The target is the single-stranded DNA-binding protein of a Bacillaceae bacterium, or perhaps one domain of it. Proteins of this family coat and protect exposed single-stranded DNA.

Target sequence: MLNNCTFIGRLTRDPELKYLPSGMAIVSFTLAVNRFKKDETDFLQIKAFKKQAENAANYLNKGSMCAVDCRVQTGSYEKDDGQKVYTTDFIAHQVVFLDSKNSSNSNQSQKHEPLVITDEDIPF

The binder is a 68-residue minibinder built from three helices. Helix 1 carries residues such as E12 and K23, helix 2 includes P27 and E38, and helix 3 includes R56 and Y59.

Starting design: SSPAEMRRIFNEHVRAFAFLARKEGKPYLLPEARRRLEAAKKKAKSPDELYDIGDRVLYELVYEMLNQ

Structure prediction before any mutation:
């Protein structure tokens, strides 16, 4: 069974970091992925969890370029009126910082603990 | 400064292609990709223009790699 997708793009805004009551970190950000034709862009909602989420929040900001390896996760929920809403999420199990600007500087990564990105960051 | 920002944008484009080329098992494409991205940087007159031109060159490079 295979479920994997890879995107390279730029954040449209600073990443949004949150913590669950359990202490688990969740980050959300949108990647702008340009198509070949001018002014055609895909906007992809990316989520990451745990250590990946904290790393993304620390190293990414608006305009940062990154690559993400994701799995697609589908779901649904029922609204109060009984209407079923279907969802599709891109869950990053690897985030690679391609931005050479400010805080994503590779020199800082070398001075800190190595960023180890693993498949275990999938929330299930 | 503009020259420093231009260098940063160029490095982002090179690193983006390098990442994908290695993932595709085609790291040997990087020297030519770097040359084309360097040409884009020389052509651009501002950081905003380099974003635009460089993104298109990067897209072309990726398309060519995936459709060899």
């Amino acid at each position: 069974m295979l479920n994997n997708c890879t995107f390279i793009g730029r954040l449209t805004r600073d990443p949004e970091l949150k913590y669950l009551p359990s202490g688990m970190a969740i980050v959300s950000f949108t990647l702008a992925v340009n198509r070949f034709k001018k002014d055609e862009t895909d906007f992809l909602q990316i989520k990451a969890f745990k250590k990946q989420a904290e790393n993304a929040a620390n190293y990414l900001n608006k305009g940062s370029m990154c690559a993400v390896d994701c799995r697609v996760q589908t779901g649904s929920y029922e609204k109060d009126d009984g209407q079923k809403v279907y969802t599709t999420d891109f869950i990053a199990h690897q985030v690679v910082f391609l931005d050479s600007k400010n805080s994503s500087n590779s020199n800082q990564s070398q001075k800190h603990e190595p960023l180890v990105i693993t498949d275990e960051d999938i929330p299930f | 400064s503009s020259p420093a920002e231009m260098r940063r944008i160029f490095n982002e484009h090179v690193r983006a292609f390098a990442f994908l080329a290695r993932k595709e098992g085609k790291p040997y494409l990087l020297p030519e990709a770097r040359r084309r991205l360097e040409a884009a940087k020389k052509k651009a007159k501002s950081p905003d223009e380099l974003y635009d031109i460089g993104d298109r060159v990067l897209y072309e490079l990726v398309y060519e790699m995936l459709n060899q």

The model could not place this starting design on the target with confidence, so its contacts cannot be described reliably. It was the first incumbent, and each trial was compared with the incumbent of the moment. Structures and outcomes alike are computed, not measured: each verdict on binding rests on how a structure prediction model scored the interface.

## Trial 1: E12→D

E12 sat on helix 1, with no dependable view of what it touched. The replacement kept the negative charge but shortened the side chain. It was computed to be unfavorable, and the incumbent stayed. D12 had no trustworthy placement either, so the contacts don't explain the result.

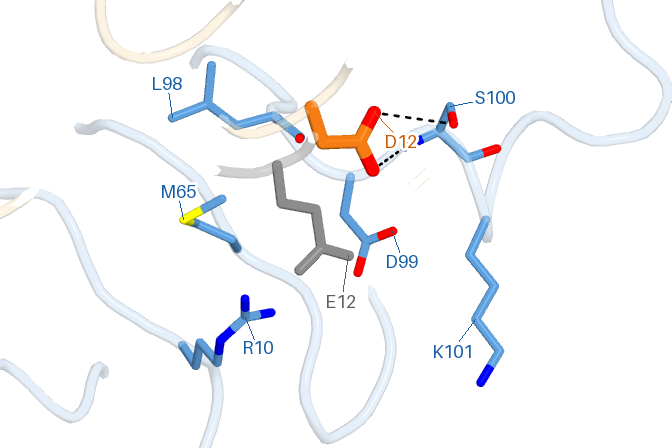
Close-up of E12→D, with the old side chain in gray, the new one in orange and the target's R10, M65, L98, D99, S100 and K101 in blue. Only one of the repeated predictions is pictured each time, with dashes for its possible hydrogen bonds; a bond that most other predictions lack is treated as absent in the text.

## Trial 2: E5→H

E5 lay near the start of helix 1, its surroundings equally uncertain. Histidine removed its negative charge and added a ring. Predicted binding was essentially unchanged, and E5 was kept. H5 made no lasting contact with the target, which fits a position of little consequence.

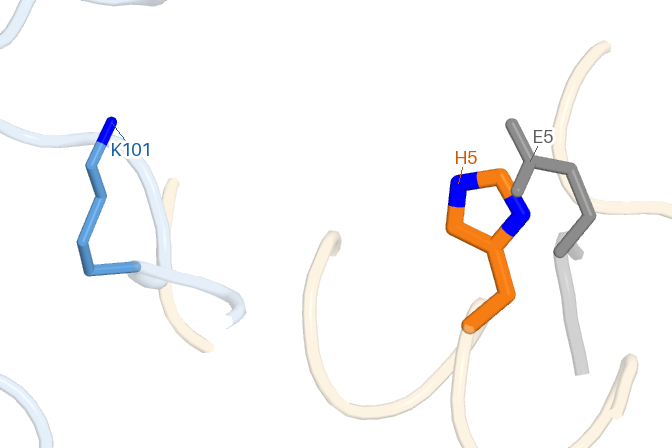
Close-up of E5→H, with the target's K101 drawn.

## Trial 3: F19→N

F19, also on helix 1, is a large aromatic residue; its partners could not yet be read. Asparagine is smaller and polar. The variant was predicted to bind worse, so F19 remained. With neither version confidently placed, the contacts cannot say why, though losing a greasy ring is a plausible cost.

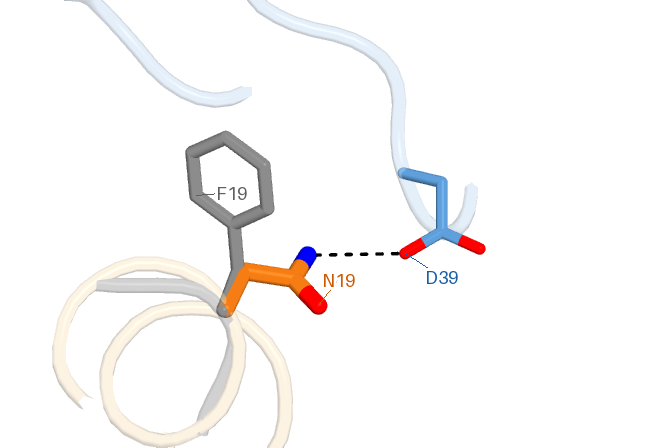
Close-up of F19→N, with the old binder laid onto the new pose and the target's D39 drawn.

## Trial 4: D55→Q

D55 sat on helix 3, again without a reliable set of contacts. Glutamine kept the polarity but gave up the negative charge. This replacement was predicted to weaken binding, and the incumbent was retained. Q55 could not be placed confidently, so the cause stayed open.

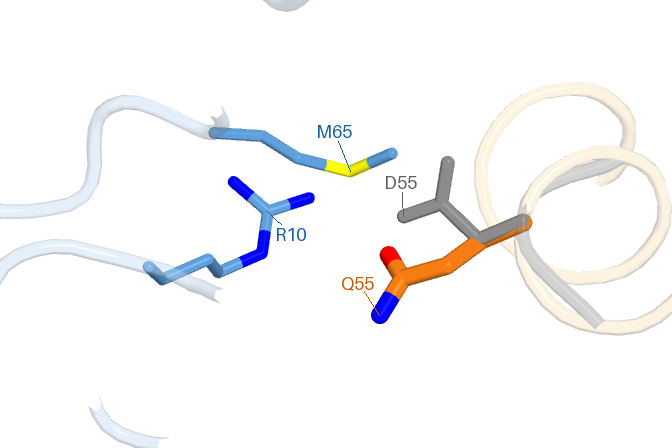
Close-up of D55→Q, with the old binder laid onto the new pose and the target's R10 and M65 drawn.

## Trial 5: Y59→L

Y59 was one helical turn beyond D55 on helix 3, its contacts still unknown. Leucine exchanged an aromatic ring with a hydroxyl for a smaller, purely greasy side chain. The variant was predicted to bind better and became the new incumbent. L59 now rested against the target's N34, R35 and F36. A likely reason is that a nonpolar side chain suits a surface containing F36.

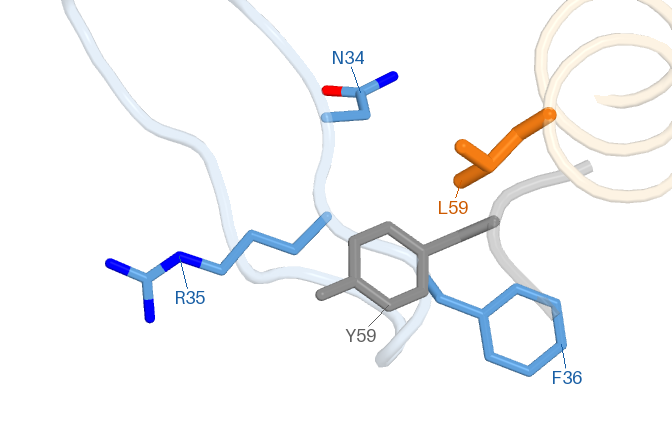
Close-up of Y59→L, with the target's N34, R35 and F36 drawn.

## Trial 6: R22→D

R22, on helix 1, came only lightly near the target's E113 and P114. Aspartate reversed its charge. The modelled interaction got much weaker, and R22 stayed. The variant had no confident placement, but an acid near the target's acidic E113 would be expected to repel it, where arginine would attract.

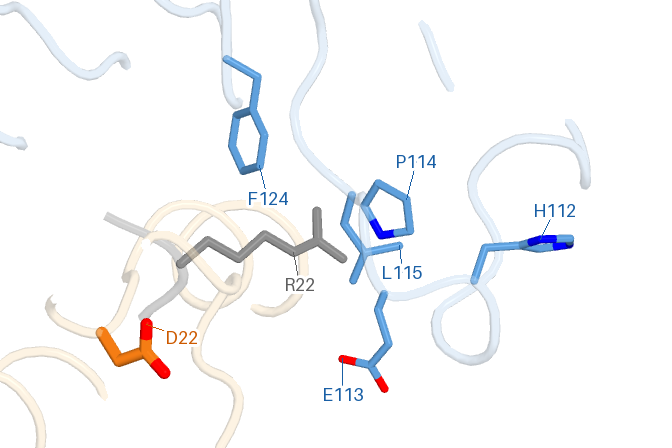
Close-up of R22→D, with the variant laid onto the earlier design's pose and the target's H112, E113, P114, L115 and F124 drawn.

## Trial 7: R56→E

On helix 3, the side chain of R56 hydrogen-bonded to the backbone of the target's F36. Glutamate was shorter and carried the opposite charge. Predicted binding was reduced, and the incumbent held. E56 could not be placed reliably; losing arginine's hydrogen bond may account for the drop.

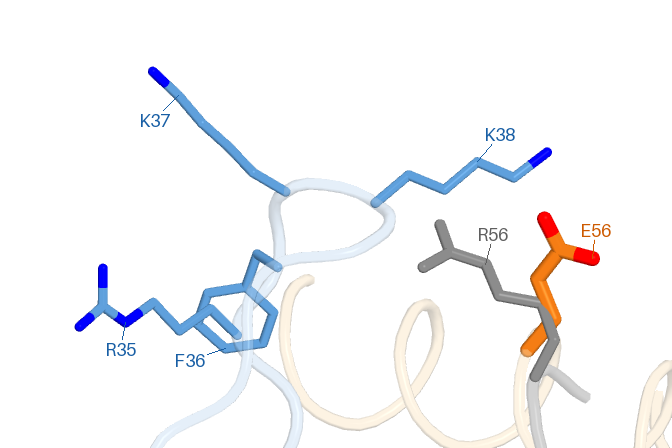
Close-up of R56→E, with the target's R35, F36, K37 and K38 drawn.

## Trial 8: E38→M

E38, on helix 2, had no lasting contact with the target. Methionine made the position uncharged and greasy. The modelled interaction got neither clearly stronger nor clearly weaker, so E38 was kept. M38 touched nothing steadily either. The pose moved: the binder's F19 came to rest on the target's I8, while R15 lost a hydrogen bond to S103. Those changes may have offset each other.

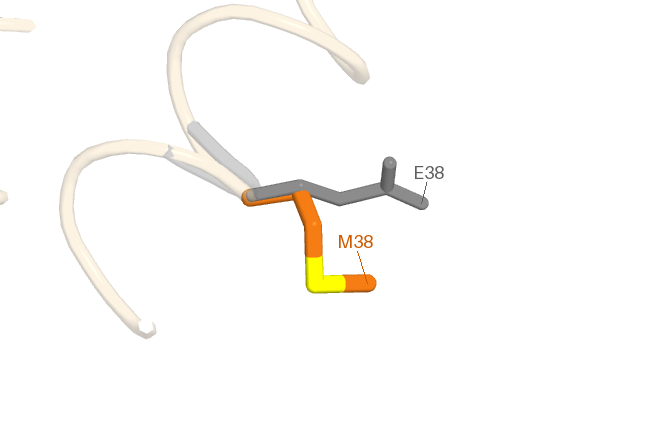
Close-up of E38→M, with the old binder laid onto the new pose and no target residue near enough to be drawn.

## Trial 9: R56→Q

This trial returned to R56 and its hydrogen bond to the backbone of the target's F36. Glutamine is polar but uncharged, and shorter than arginine. It was computed to be unfavorable, and R56 stayed in the incumbent. Q56 had no confident placement. Being polar was evidently not enough here; arginine's longer reach may matter.

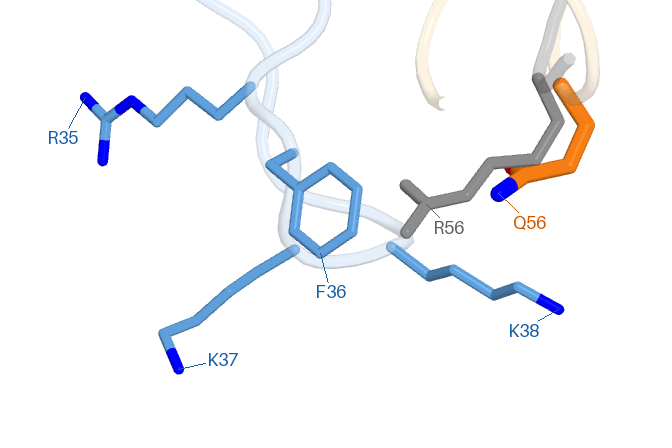
Close-up of R56→Q, with the target's R35, F36, K37 and K38 drawn.

## Trial 10: V62→I

V62, on helix 3, held no steady contact with the target. Isoleucine added a single carbon while staying nonpolar. This replacement was predicted to strengthen binding, and it was carried forward in a new incumbent alongside L59. I62 still made no steady target contact, so the interface contacts do not explain the gain.

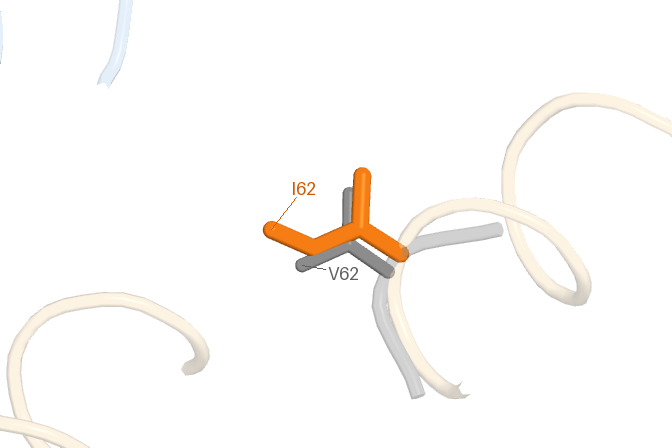
Close-up of V62→I, with no target residue near enough to be drawn.

## Trial 11: P27→E

P27, on helix 2, stood clear of the target. Glutamate replaced a rigid, nonpolar residue with a flexible, charged one. Predicted binding was about unchanged, and P27 was retained. E27 also stood clear. Elsewhere, the binder's E12 gained contact with the target's L98, without a noticeable benefit in the prediction.

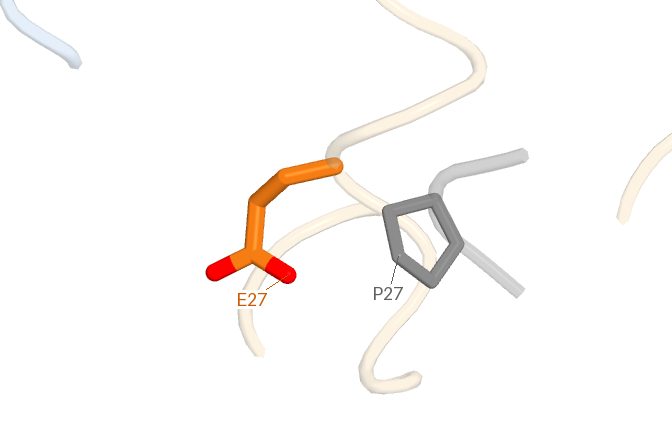
Close-up of P27→E, with no target residue near enough to be drawn.

## Trial 12: E12→K

E12 could now be seen clearly. It formed a salt bridge with the target's R10, hydrogen-bonded to the backbone of M65 and lay against M65 and D99. It was also close to D99, which shares its negative charge. Lysine reversed the charge at this mixed site. The variant was predicted to bind far worse, so E12 stayed. K12 had no reliable placement, but a positive charge near R10 would likely be repelled.

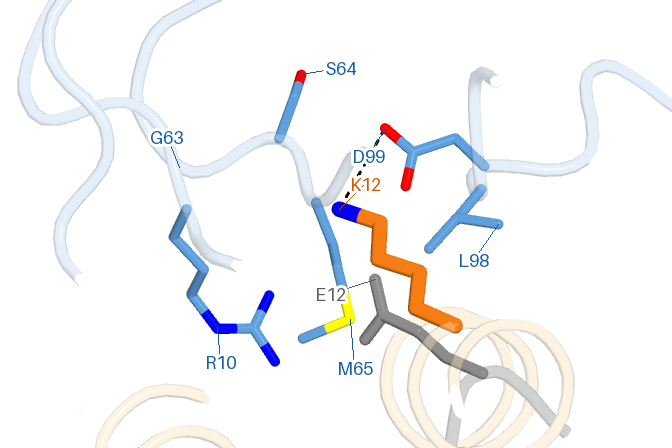
Close-up of E12→K, with the target's R10, G63, S64, M65, L98 and D99 drawn.

## Trial 13: K23→H

K23, on helix 1, lay against the target's T6 and formed a salt bridge with D69. Histidine is shorter and usually mostly uncharged near neutral pH. Predicted binding was greatly reduced, and K23 remained. H23 only grazed T6 and D69, and the binder's R15 lost its contact with L98. Losing the charge pairing with D69 is a likely contributor.

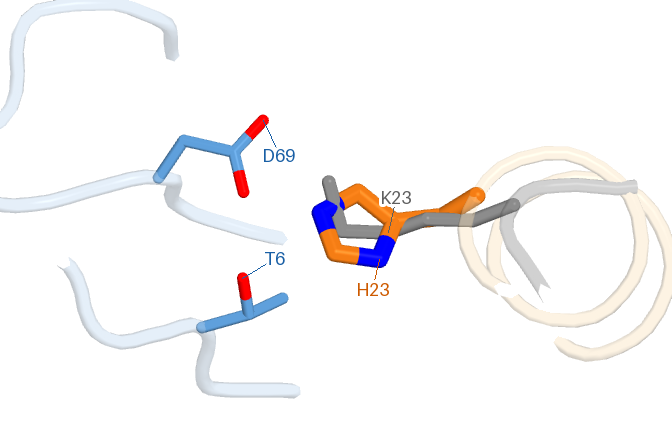
Close-up of K23→H, with the target's T6 and D69 drawn.

## Trial 14: Y63→A

Y63, on helix 3, rested on the target's F36. Alanine took away the whole aromatic ring. The modelled interaction got weaker, and the incumbent was unchanged. A63 still touched F36, but the pose shifted. The smaller side chain probably offered F36 less surface to lie against.

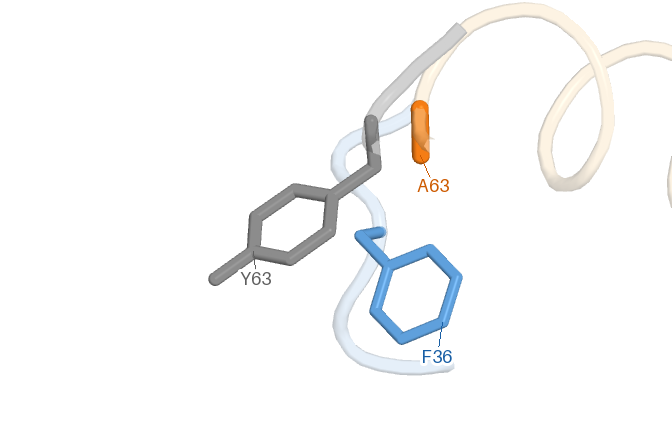
Close-up of Y63→A, with the target's F36 drawn.

## Trial 15: A16→V

A16, on helix 1, made light contact with the target's I8, M65 and L98. Valine was also nonpolar, but bulkier. The replacement was computed to be strongly unfavorable, and A16 was kept. V16 had no confident placement. Since the greasy character was preserved, crowding by the extra bulk is a reasonable suspicion, though not one the model shows directly.

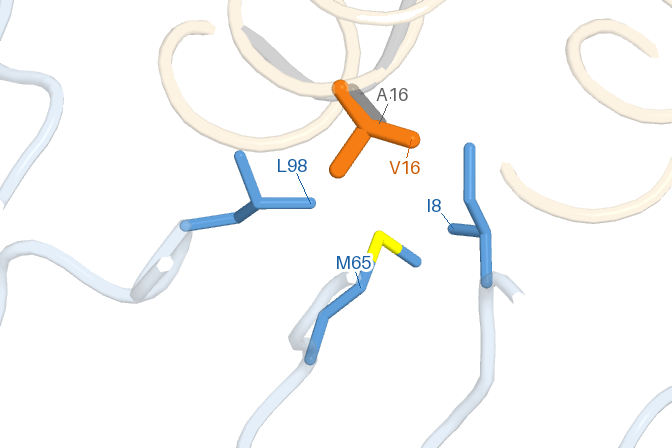
Close-up of A16→V, with the variant laid onto the earlier design's pose and the target's I8, M65 and L98 drawn.

## Trial 16: R56→W

R56 still hydrogen-bonded to the backbone of the target's F36. Tryptophan offered a large aromatic surface instead of a charged chain. It was predicted to weaken binding, and R56 survived again. W56 did lie against F36, K37 and K38, and the binder's E60 also gained contact with F36. The added contact apparently did not repay the lost hydrogen bond.

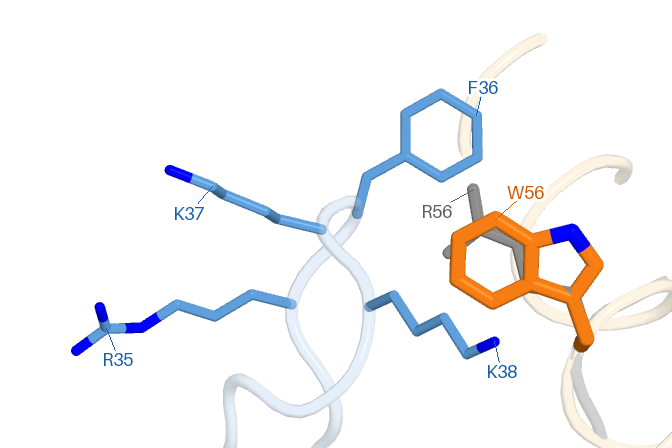
Close-up of R56→W, with the target's R35, F36, K37 and K38 drawn.

## Trial 17: L59→D

L59, carried in the incumbent since its introduction, rested on the target's N34, R35 and F36. Aspartate swapped that greasy side chain for a small, charged one. The variant was predicted to bind far worse, so L59 stayed. D59 hydrogen-bonded to N34, but the hydrogen bond from R56 to the backbone of F36 disappeared. One polar contact probably could not replace the nonpolar contact with F36.

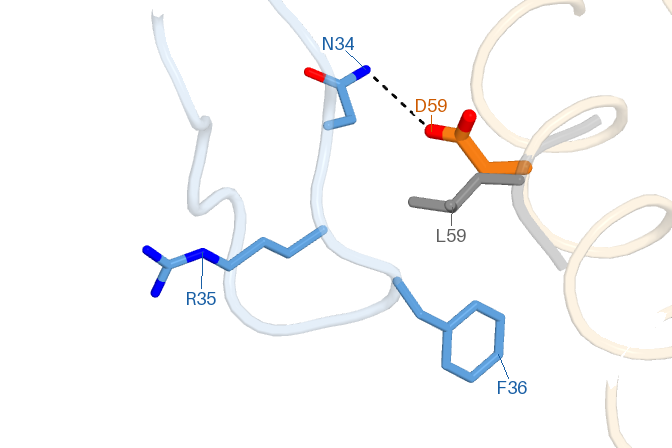
Close-up of L59→D, with the target's N34, R35 and F36 drawn.

## Trial 18: E12→A

E12 still paired with the target's R10, hydrogen-bonded to the backbone of M65, and sat beside M65 and the like-charged D99. Alanine removed both the charge and most of the side chain. Predicted binding was improved, and A12 joined L59 and I62 in the new incumbent. A12 touched only D99, while the binder's R15 lost contact with S100 and L20 with I8. With fewer contacts listed, relief from the repulsion near D99 is the likeliest explanation.

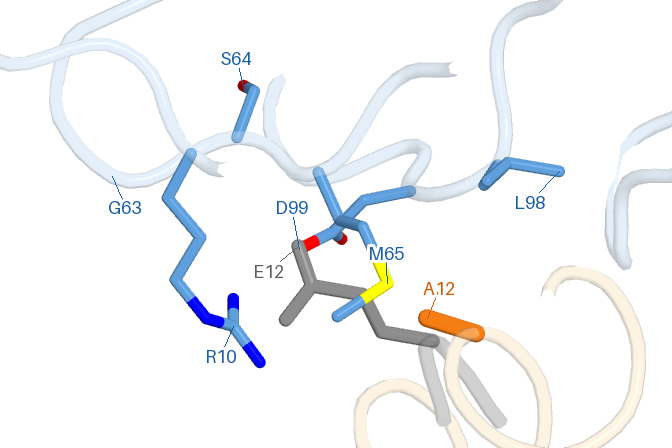
Close-up of E12→A, with the target's R10, G63, S64, M65, L98 and D99 drawn.

## Trial 19: V57→A

V57, on helix 3, had no lasting contact with the target. Alanine trimmed it to a smaller nonpolar side chain. The replacement was computed to be favorable, and A57 was carried forward. A57 itself touched nothing steadily, but the binder's L30, on helix 2, gained contact with the target's P123. That may have helped, although the contacts do not show how the two changes are linked.

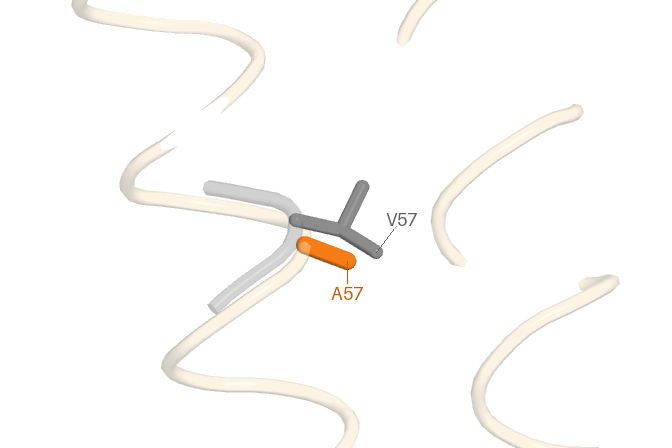
Close-up of V57→A, with no target residue near enough to be drawn.

## The final design

The last incumbent was the overall best. It combined A12, A57, L59 and I62, was predicted to bind far better than the starting design, and had a confidently modelled interface.

Final design: SSPAEMRRIFNAHVRAFAFLARKEGKPYLLPEARRRLEAAKKKAKSPDELYDIGDRALLELIYEMLNQ

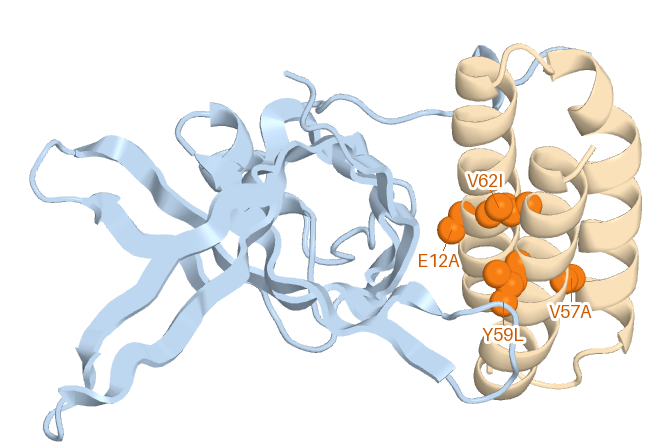
The whole final complex, with the target in pale blue, the binder in pale orange and the side chains that differ from the start shown as orange spheres.

## What this target wants from a binder

The predictions favor a greasy side chain at 59, against the target's N34, R35 and F36: leucine outdid tyrosine, and aspartate failed badly. Beside it, arginine at 56 appears valuable for its hydrogen bond to the backbone of F36, since glutamate, glutamine and tryptophan all fared worse. Tyrosine at 63 adds aromatic contact with F36.

On helix 1, the predictions favor lysine at 23, facing D69, and arginine at 22, near the target's acidic tail; an acid at 22 is best avoided. Position 16 seems to need something as small as alanine. At 12, between R10 and D99, small and uncharged alanine did best, while lysine did very poorly. F19 rested on A67, V96 and I117 in the final model, which fits the loss seen with asparagine. D55 likewise paired with R10 there, a possible reason to keep its charge, though its own trial began without a confident pose.

Isoleucine at 62 and alanine at 57 were favored without touching the target, so they offer no clear contact rule. Positions 5, 27 and 38 tolerated the single replacement tried at each. Above all, the predictions favor matching charge to charge and greasy to greasy, and they warn that an extra contact does not always compensate for a lost one.